# Reading a binder interface on a hemerythrin-like protein, one candidate at a time

The target is a hemerythrin-like domain-containing protein from Alphaproteobacteria, and the binder is a 77-residue minibinder.

Target: MNHLSLHILQTLHQEHLAIMSLLERLEDLLGQNGPDRAPASDSGQIKGILEELVNVMENEISNHYAFEEGHLFPRFSQLADAGIPMMLKGEHDAIRPLAKRITELARAALAGGFTAETWREFHSFGMELVEREVFHVQKEEMGFLPGLQHMLDPAEDPALVAAYAAIKNGG

Starting binder: MKERIRRFLREAREYLGLGSFLKYLRFLRRNALEFLADPDSFSEEEAEYAREAVEVLDEFIEEYEEIYEEEQREAQQ

The predicted pose of the binder on its target:
């Protein structure tokens, strides 16, 4: 599942590993503090998780999805089928509003801590985000990236790397 | 986890026609076996996931090959 020779696919795989690590720590936080038990706002560990969550949801996931949709889904559709890209795009569309809401709640908590109400909402959206994004990453790791590895012309790799770099640098 | 793999395959089936789905199942199985044959590139957790994937893929392939063959017989009538 991580036997990928193209640089662009290795990059996406590494981003998946980083996202999974963040989601694991978020899931642990949500498990240690049930929906009715807001954590102390002055915890350095919690602050670190919230800061990373904001950065990843706004920058890394947004760029990652945009690149897949703009450059990889069309190639997969042309070379194999449109069905798998349609499924993955639908998942992106379901996850984006969760990521947006989680970011808003995380920012508010960084600025002024959680209230009982904002923690309950954060806990609910956080659990859903973890489930959806973990499963989404697993689908890409199992079936999407290996498919591209077998189908993409290796000569396209440098251009795809450059296209992703352009998205990251100002889109 | 096998149940997540089954859920993925059931979802993919909703987006792929029967023939395309069978091709996809066979591709996923080949890829998982190639992954397992390369011992330098994976953790034990990754290997266990790939082995579980092969088990589920075998179940789906057996089921959907029968469905495909039945449809081919009906189309020839």
């Amino acid at each position: 599942m991580n036997h990928l020779s193209l640089h662009i696919l290795q990059t996406l795989h590494q981003e998946h590993l980083a996202i999974m690590s963040l989601l694991e720590r978020l899931e642990d936080l949500l498990g240690q503090n049930g929906p009715d038990r807001a954590p102390a706002s002055d915890s350095g560990q919690i602050k670190g998780i919230l800061e990373e969550l904001v950065n990843v949801m706004e920058n890394e996931i947004s760029n990652h999805y945009a690149f897949e949709e703009g450059h990889l889904f069309p190639r997969f559709s042309q070379l194999a089928d449109a069905g798998i890209p349609m499924m993955l795009k639908g998942e992106h569309d379901a996850i984006r509003p969760l990521a947006k809401r989680i970011t808003e709640l995380a920012r508010a908590a960084l600025a002024g801590g959680f209230t009982a109400e904002t923690w309950r909402e954060f806990h609910s959206f956080g659990m859903e985000l973890v489930e959806r994004e973990v499963f989404h990453v697993q689908k890409e790791e199992m079936g999407f990236l290996p498919g591209l590895q077998h189908m993409l012309d290796p000569a396209e790799d440098p251009a795809l790397v450059a296209a992703y770099a352009a998205i990251k640098n100002g889109g | 986890m096998k149940e997540r793999i089954r859920r993925f395959l059931r979802e993919a089936r909703e987006y792929l026609g029967l023939g395309s789905f069978l091709k996809y199942l066979r591709f996923l199985r080949r890829n998982a076996l190639e992954f397992l044959a390369d011992p330098d590139s994976f953790s034990e957790e990754e290997a266990e996931y790939a082995r579980e994937a092969v088990e589920v893929l075998d179940e789906f392939i057996e089921e959907y090959e029968e469905i495909y063959e039945e449809e081919q017989r009906e189309a020839q009538q």

Hemerythrin-like domains are typically helical bundles, and many of them bind iron. The surface in question here is largely greasy. On the target, Met86, Met87, Phe135 and Met142 sit among charged neighbors such as Glu91, Glu131 and Lys139. Nearby lie Asp81 and Ile84, the stretch from Pro146 to His150, and the flexible first residues, Met1 to His3.

The binder lays three helices against this surface. Helix 1 covers the methionines, helix 2 runs towards Pro146 and His150, and helix 3 adds a few contacts. Structures and outcomes alike are computed: each answer below is a predicted change in binding, not something measured at the bench.

Each candidate carries two or three mutations and is compared with the parent, the best design so far. Try to guess each answer before reading it.

## Helix 1 against the methionine patch

The first candidate is R7W + F35S. In the parent, Arg7 on helix 1 forms a salt bridge with the target's Glu131 and lies against Phe135. Phe35, late in helix 2, rests on the target's Met1. How do R7W + F35S alter the way the binder recognizes the target?

Prediction: recognition worsens, and the parent stays. The model finds no dependable placement for the variant, so its new contacts can't be read. One likely factor is charge, since tryptophan can't replace arginine's ionic pairing with Glu131.

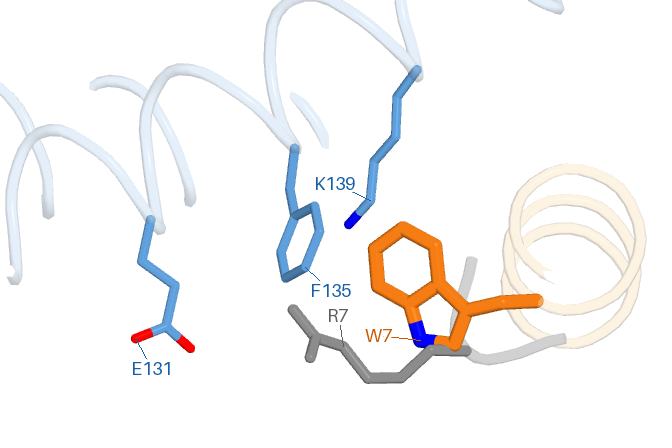
R7W in close-up, old side chain gray and new one orange, with the target's Glu131, Phe135 and Lys139 in blue. Only one of the repeated predictions is pictured each time, with dashes for its possible hydrogen bonds; the text goes by what most predictions agree on, which may be fewer bonds.

Next comes F8V + S41Y. Phe8 sits at the center of helix 1's contact face, touching the target's Met87, Phe135, Lys139 and Met142. Ser41, in the loop after helix 2, only grazes Asn2 and His3. Is this candidate a better binder than the parent?

Prediction: no, it is the poorer binder, and the parent is kept. Again the variant's position is too uncertain to describe. Valine is smaller than phenylalanine and has no ring, so it probably covers less of the greasy patch.

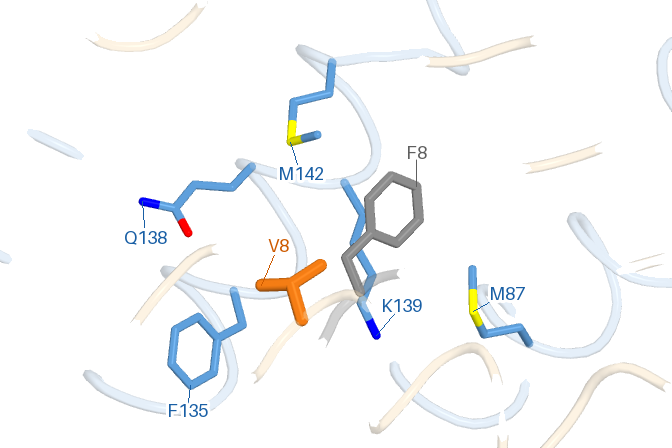
F8V beside the target's Met87, Phe135, Gln138, Lys139 and Met142.

The third candidate is A12Y + F27T. Ala12 on helix 1 makes only slight contact with the target's Ile84 and Met87. Phe27 on helix 2 lies over Pro146, Gly147 and His150. Do these mutations impair binding to the target?

Prediction: yes, binding is impaired, and the parent doesn't change. No reliable pose emerges. Threonine is smaller and more polar than phenylalanine, which may weaken the cover over Pro146, though the part played by A12Y can't be separated out.

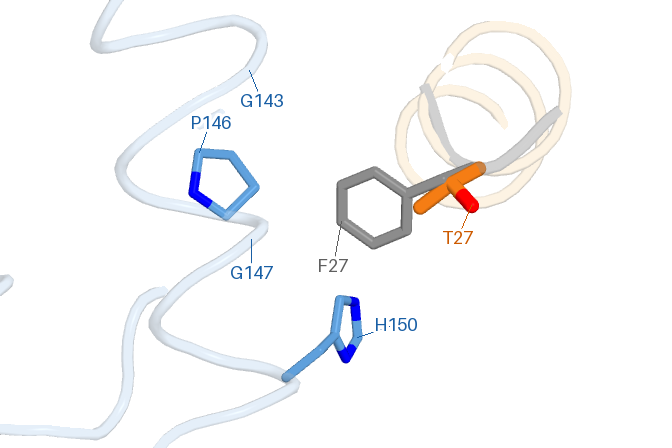
F27T laid onto the earlier design's pose, with the target's Gly143, Pro146, Gly147 and His150.

Now consider R4F + Y15D + L28K. Arg4, near the start of helix 1, hydrogen-bonds to the target's Gln138. Tyr15, at the far end of that helix, covers Gly83, Met86 and Met87. Leu28 on helix 2 touches Met142. How does this trio alter recognition?

Prediction: recognition worsens, so the parent stands. The variant can't be placed with confidence. Two of the mutations put a charge where a largely nonpolar side chain had faced methionine, a plausible cause, though the three aren't tested apart.

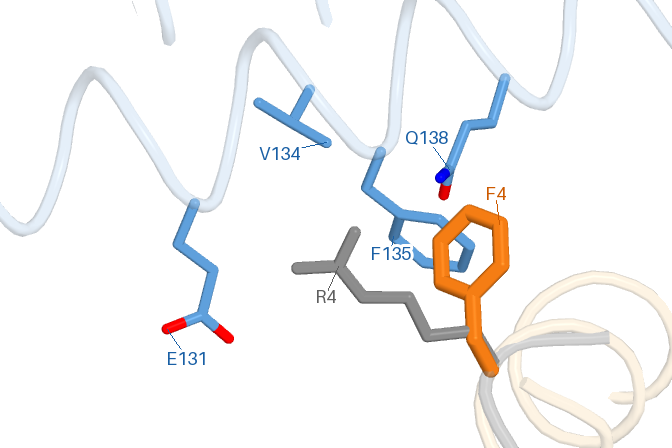
R4F laid onto the earlier design's pose, near the target's Glu131, Val134, Phe135 and Gln138.

The same helix is altered in R4E + F8R. Arg4 still has its hydrogen bond to Gln138, and Phe8 still covers Met87, Phe135, Lys139 and Met142. Is the double mutant a better binder than the parent?

Prediction: no, it comes out poorer, and the parent is retained. The model offers no trustworthy pose. Arginine at position 8 brings a positive charge to a greasy site that also holds the target's positively charged Lys139, which is likely to be unfavorable.

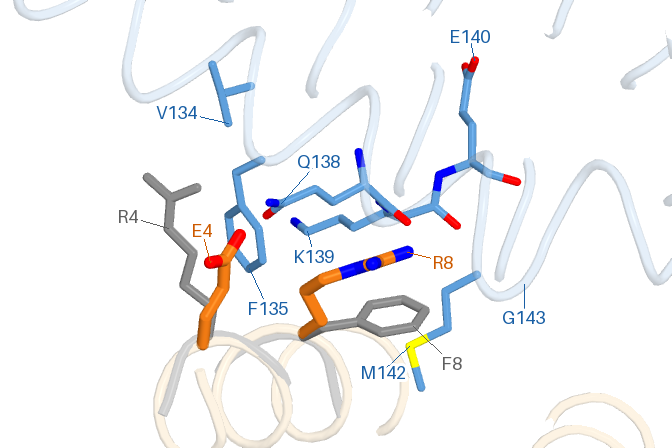
F8R and R4E laid onto the earlier design's pose, with the target's Val134, Phe135, Gln138, Lys139, Glu140, Met142 and Gly143.

## The turn and helix 2

The next candidate is R4L + L16S + F27I. Arg4 hydrogen-bonds to the target's Gln138. Leu16, in the turn between helices 1 and 2, touches Asp81 and Ile84. Phe27 lies over Pro146, Gly147 and His150. Do these mutations impair binding?

Prediction: no, they improve it, and all three carry forward into a new parent. Leu4 now rests on Phe135, Gln138 and Met142, while Ile27 contacts His150 and Met151. Ser16 keeps only light contact with the target. Nearby, Phe8 gains Gly143 but loses Phe135. A nonpolar side chain at position 4 suits Phe135 and Met142, which may help, but the gain belongs to the trio.

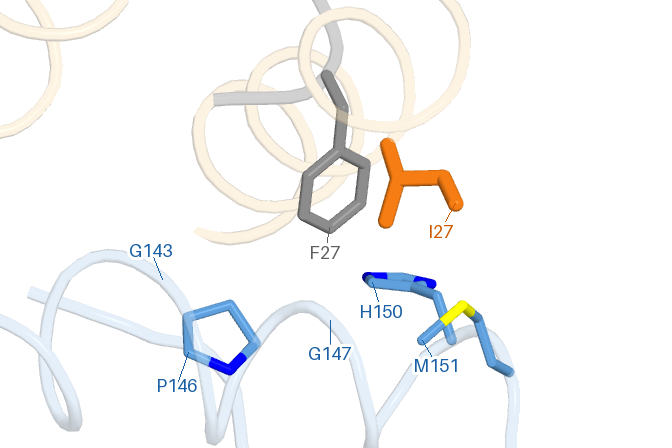
F27I beside the target's Gly143, Pro146, Gly147, His150 and Met151.

From this parent comes S20I + E46R. Ser20, early in helix 2, hydrogen-bonds to the target's Asp81 and lies against it. Glu46 on helix 3 touches Met1. How do S20I + E46R alter recognition?

Prediction: recognition worsens, and the parent remains. Ile20 still touches Asp81 but without the hydrogen bond, and Arg46 still touches Met1. The binder's Asp38 gains a hydrogen bond to His3, evidently not enough to compensate. Isoleucine's side chain can't hydrogen-bond, so the lost link to Asp81 is a reasonable suspect.

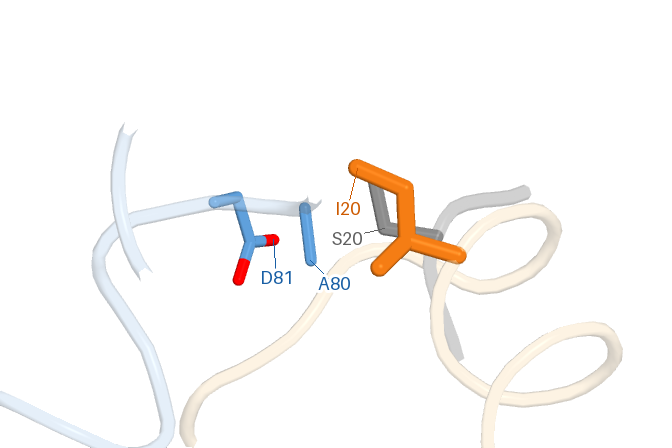
S20I beside the target's Ala80 and Asp81.

Farther along comes N31H + S41N. Asn31 on helix 2 touches the target's Pro146 and His150 and hydrogen-bonds to His150. Ser41, in the following loop, has no steady contact. Is this candidate a better binder than the parent?

Prediction: yes, it is the better binder by a large margin, and both mutations carry forward. Yet His31 keeps the same contacts as Asn31. Asn41 now touches His3, while the binder's Glu34 loses a hydrogen bond to His150. These small shifts don't explain so large a gain.

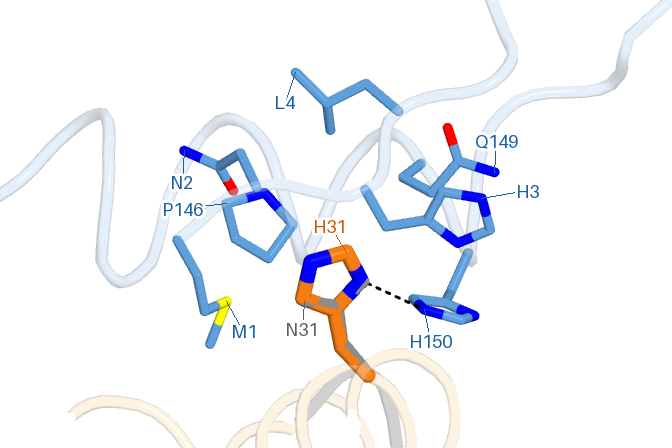
N31H near the target's Met1, Asn2, His3, Leu4, Pro146, Gln149 and His150.

Next is Y24I + F42T. Tyr24 on helix 2 touches the target's Phe76, Ile84 and Gly143, and its side chain hydrogen-bonds to the backbone of Gly143. Phe42, in the loop, has no steady contact. Do these mutations impair binding?

Prediction: no, binding improves, and both join the parent. Ile24 gives up the hydrogen bond but rests on Phe76, Ala80 and Ile84, and Thr42 lightly touches His3. The binder's Lys23 also gains a hydrogen bond to the backbone of Leu79. A wholly nonpolar side chain probably suits those three nonpolar neighbors, though F42T isn't tested separately.

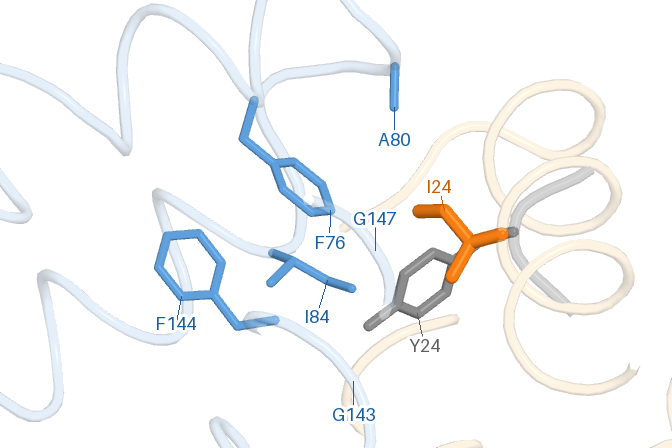
Y24I beside the target's Phe76, Ala80, Ile84, Gly143, Phe144 and Gly147.

## Around the target's first residues

The next candidate, Y15F + H31Q + E46D, spans all three helices. Tyr15 covers the target's Gly83, Met86 and Met87. In the current parent, His31 hydrogen-bonds to His150 and to the backbone of Asn2, and also touches His3 and Pro146. Glu46 hydrogen-bonds to the backbone of Met1 and Asn2. How does this candidate recognize the target?

Prediction: recognition becomes far worse, and the parent holds. Phe15 keeps every contact of Tyr15, but Gln31 retains only Pro146, and Asp46 retains only Met1 with no hydrogen bonds. Losing those polar links to the target's first residues is the likely cause, shared between positions 31 and 46.

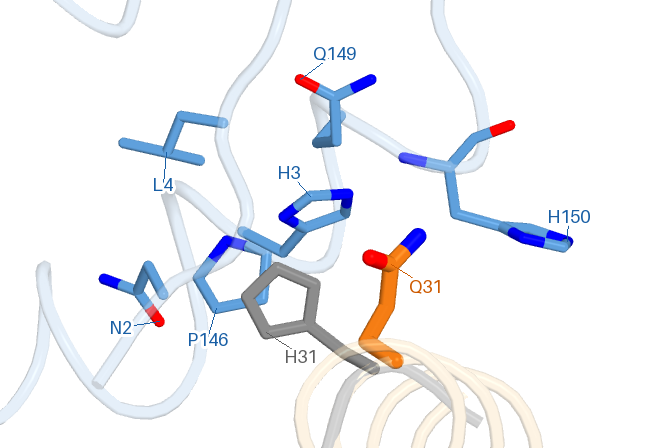
H31Q near the target's Asn2, His3, Leu4, Pro146, Gln149 and His150.

## Helix 1, the turn and helix 2 together

Consider I5W + E11F. Ile5 on helix 1 makes slight contact with the target's Met142. Glu11 touches Met87 and forms a salt bridge with Lys139, although it also sits near the like-charged Glu91. Is the double mutant a better binder than the parent?

Prediction: no, it is much the poorer, and the parent stays in place. Where the new side chains sit is unclear. Phenylalanine carries no charge to pair with Lys139, a probable loss, but I5W may contribute too.

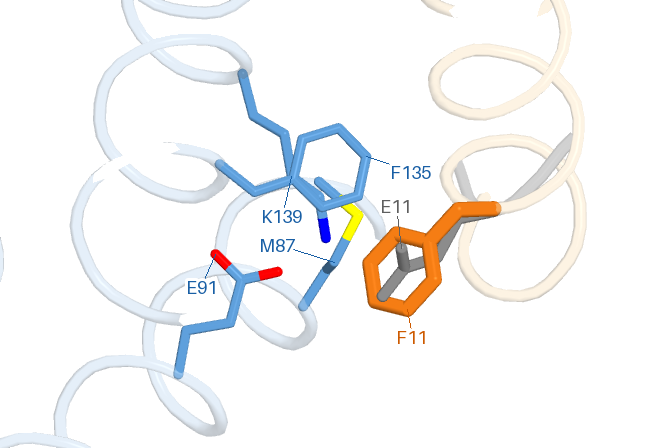
E11F laid onto the earlier design's pose, with the target's Met87, Glu91, Phe135 and Lys139.

The turn changes in S16R + G17R + L28Q. Ser16 lightly touches the target's Asp81, Gly83 and Ile84, and Gly17 hydrogen-bonds to Asp81 through its own backbone. Leu28 on helix 2 rests on Gly143 and Pro146. Do these mutations impair binding?

Prediction: yes, binding is severely impaired, and the parent is unchanged. No usable pose results. Polar glutamine probably suits the site beside Pro146 less well than leucine, but the two bulky arginines could matter just as much.

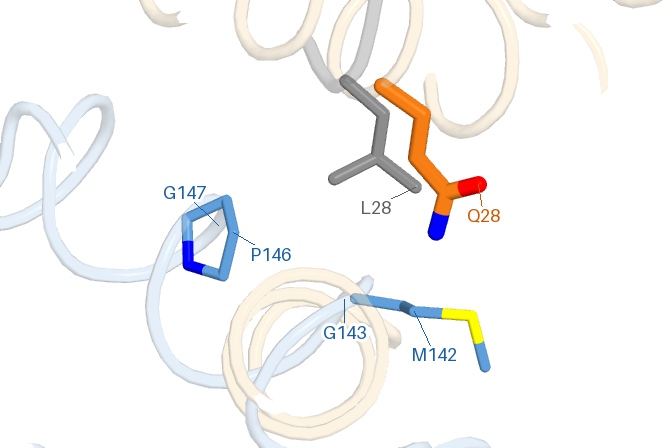
L28Q laid onto the earlier design's pose, with the target's Met142, Gly143, Pro146 and Gly147.

Now take Y15F + F35Q. Tyr15 covers Gly83, Met86 and Met87, and Phe35 touches the target's Met1, Asn2 and His3. How do these mutations alter recognition?

Prediction: recognition is about the same, so the parent is kept. Phe15 repeats Tyr15's contacts, whereas Gln35 touches only His3. Phenylalanine retains the aromatic ring, which is probably what matters at position 15.

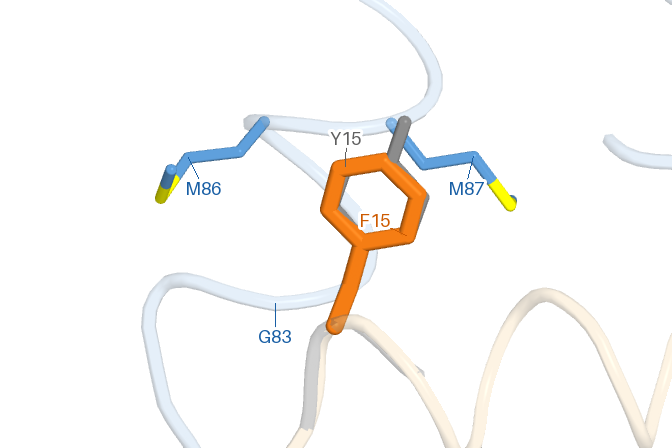
Y15F beside the target's Gly83, Met86 and Met87.

Another candidate is L28Q + N41G. Leu28 rests on the target's Gly143 and Pro146, while Asn41 only brushes His3. Is it a better binder than the parent?

Prediction: no, it is far poorer, and the parent survives. The variant's pose is again unresolved. As Asn41 had so little contact to lose, exchanging nonpolar leucine for polar glutamine looks the likelier culprit.

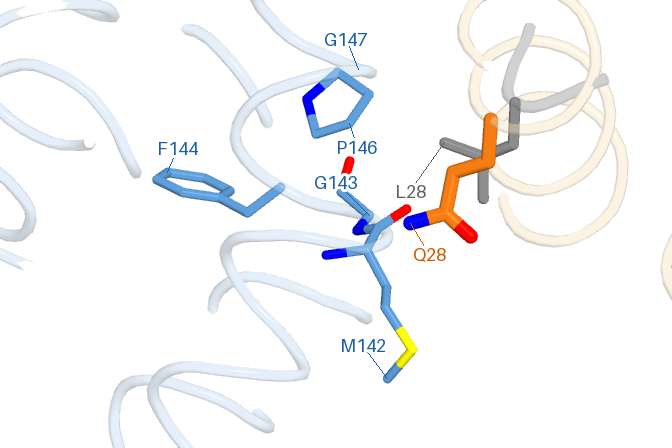
L28Q laid onto the earlier design's pose, with the target's Met142, Gly143, Phe144, Pro146 and Gly147.

Last comes F8L + E46R. Phe8 touches the target's Met87, Lys139, Met142 and Gly143, and Glu46 hydrogen-bonds to the backbone of Met1 and Asn2. Do these mutations impair binding?

Prediction: yes, binding is badly impaired, and the parent stands. The model can't settle the variant's position. Leucine is nonpolar but lacks phenylalanine's ring, which may leave the methionine patch less well covered; E46R could add to the loss.

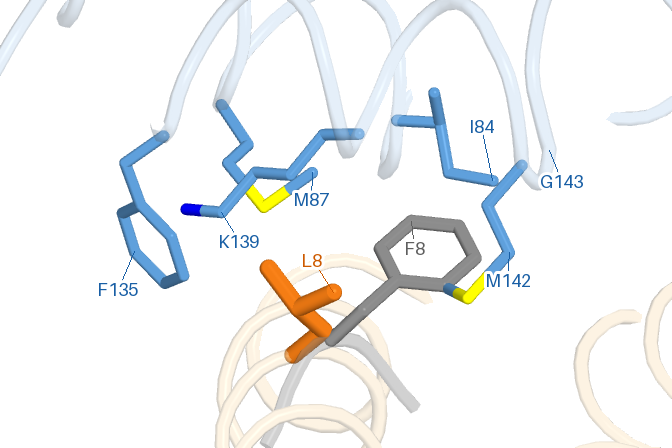
F8L beside the target's Ile84, Met87, Phe135, Lys139, Met142 and Gly143.

The overall best is therefore the parent formed with Y24I + F42T, which also carries R4L + L16S + F27I and N31H + S41N. It is predicted to bind far better than the starting design.

Final binder: MKELIRRFLREAREYSGLGSFLKILRILRRHALEFLADPDNTSEEEAEYAREAVEVLDEFIEEYEEIYEEEQREAQQ

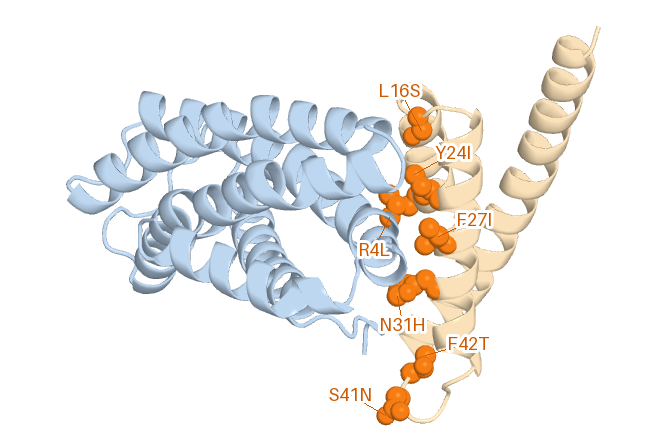
The whole final complex, target pale blue and binder pale orange, with side chains that differ from the start shown as orange spheres.

## What this target wants from a binder

The predictions favor a greasy helix 1 face with an aromatic ring at its center. At position 8, valine, arginine and leucine all appear in losing candidates, always alongside another mutation, so phenylalanine is the safest choice. Position 15 also seems to want a ring: tyrosine and phenylalanine look interchangeable, while aspartate appears only in a losing trio. Leucine at position 4 is favored as part of a winning set.

On helix 2, isoleucine at 24 and 27 and leucine at 28 suit the nonpolar surface from Phe76 to Met151. Lysine or glutamine at 28 appears only in losing candidates. Polar groups still earn a place where they have partners: Ser20 and the backbone of Gly17 at Asp81, Glu11 at Lys139, and His31 and Glu46 near the target's first residues. Position 35 looks more forgiving, since glutamine there, paired with Y15F, costs nothing overall.

What to avoid, on these predictions, is charge or extra polarity against the methionines and Pro146, and the loss of a polar side chain that already has a partner. Because every candidate combines mutations, these remain well-supported guesses about single positions, not proofs.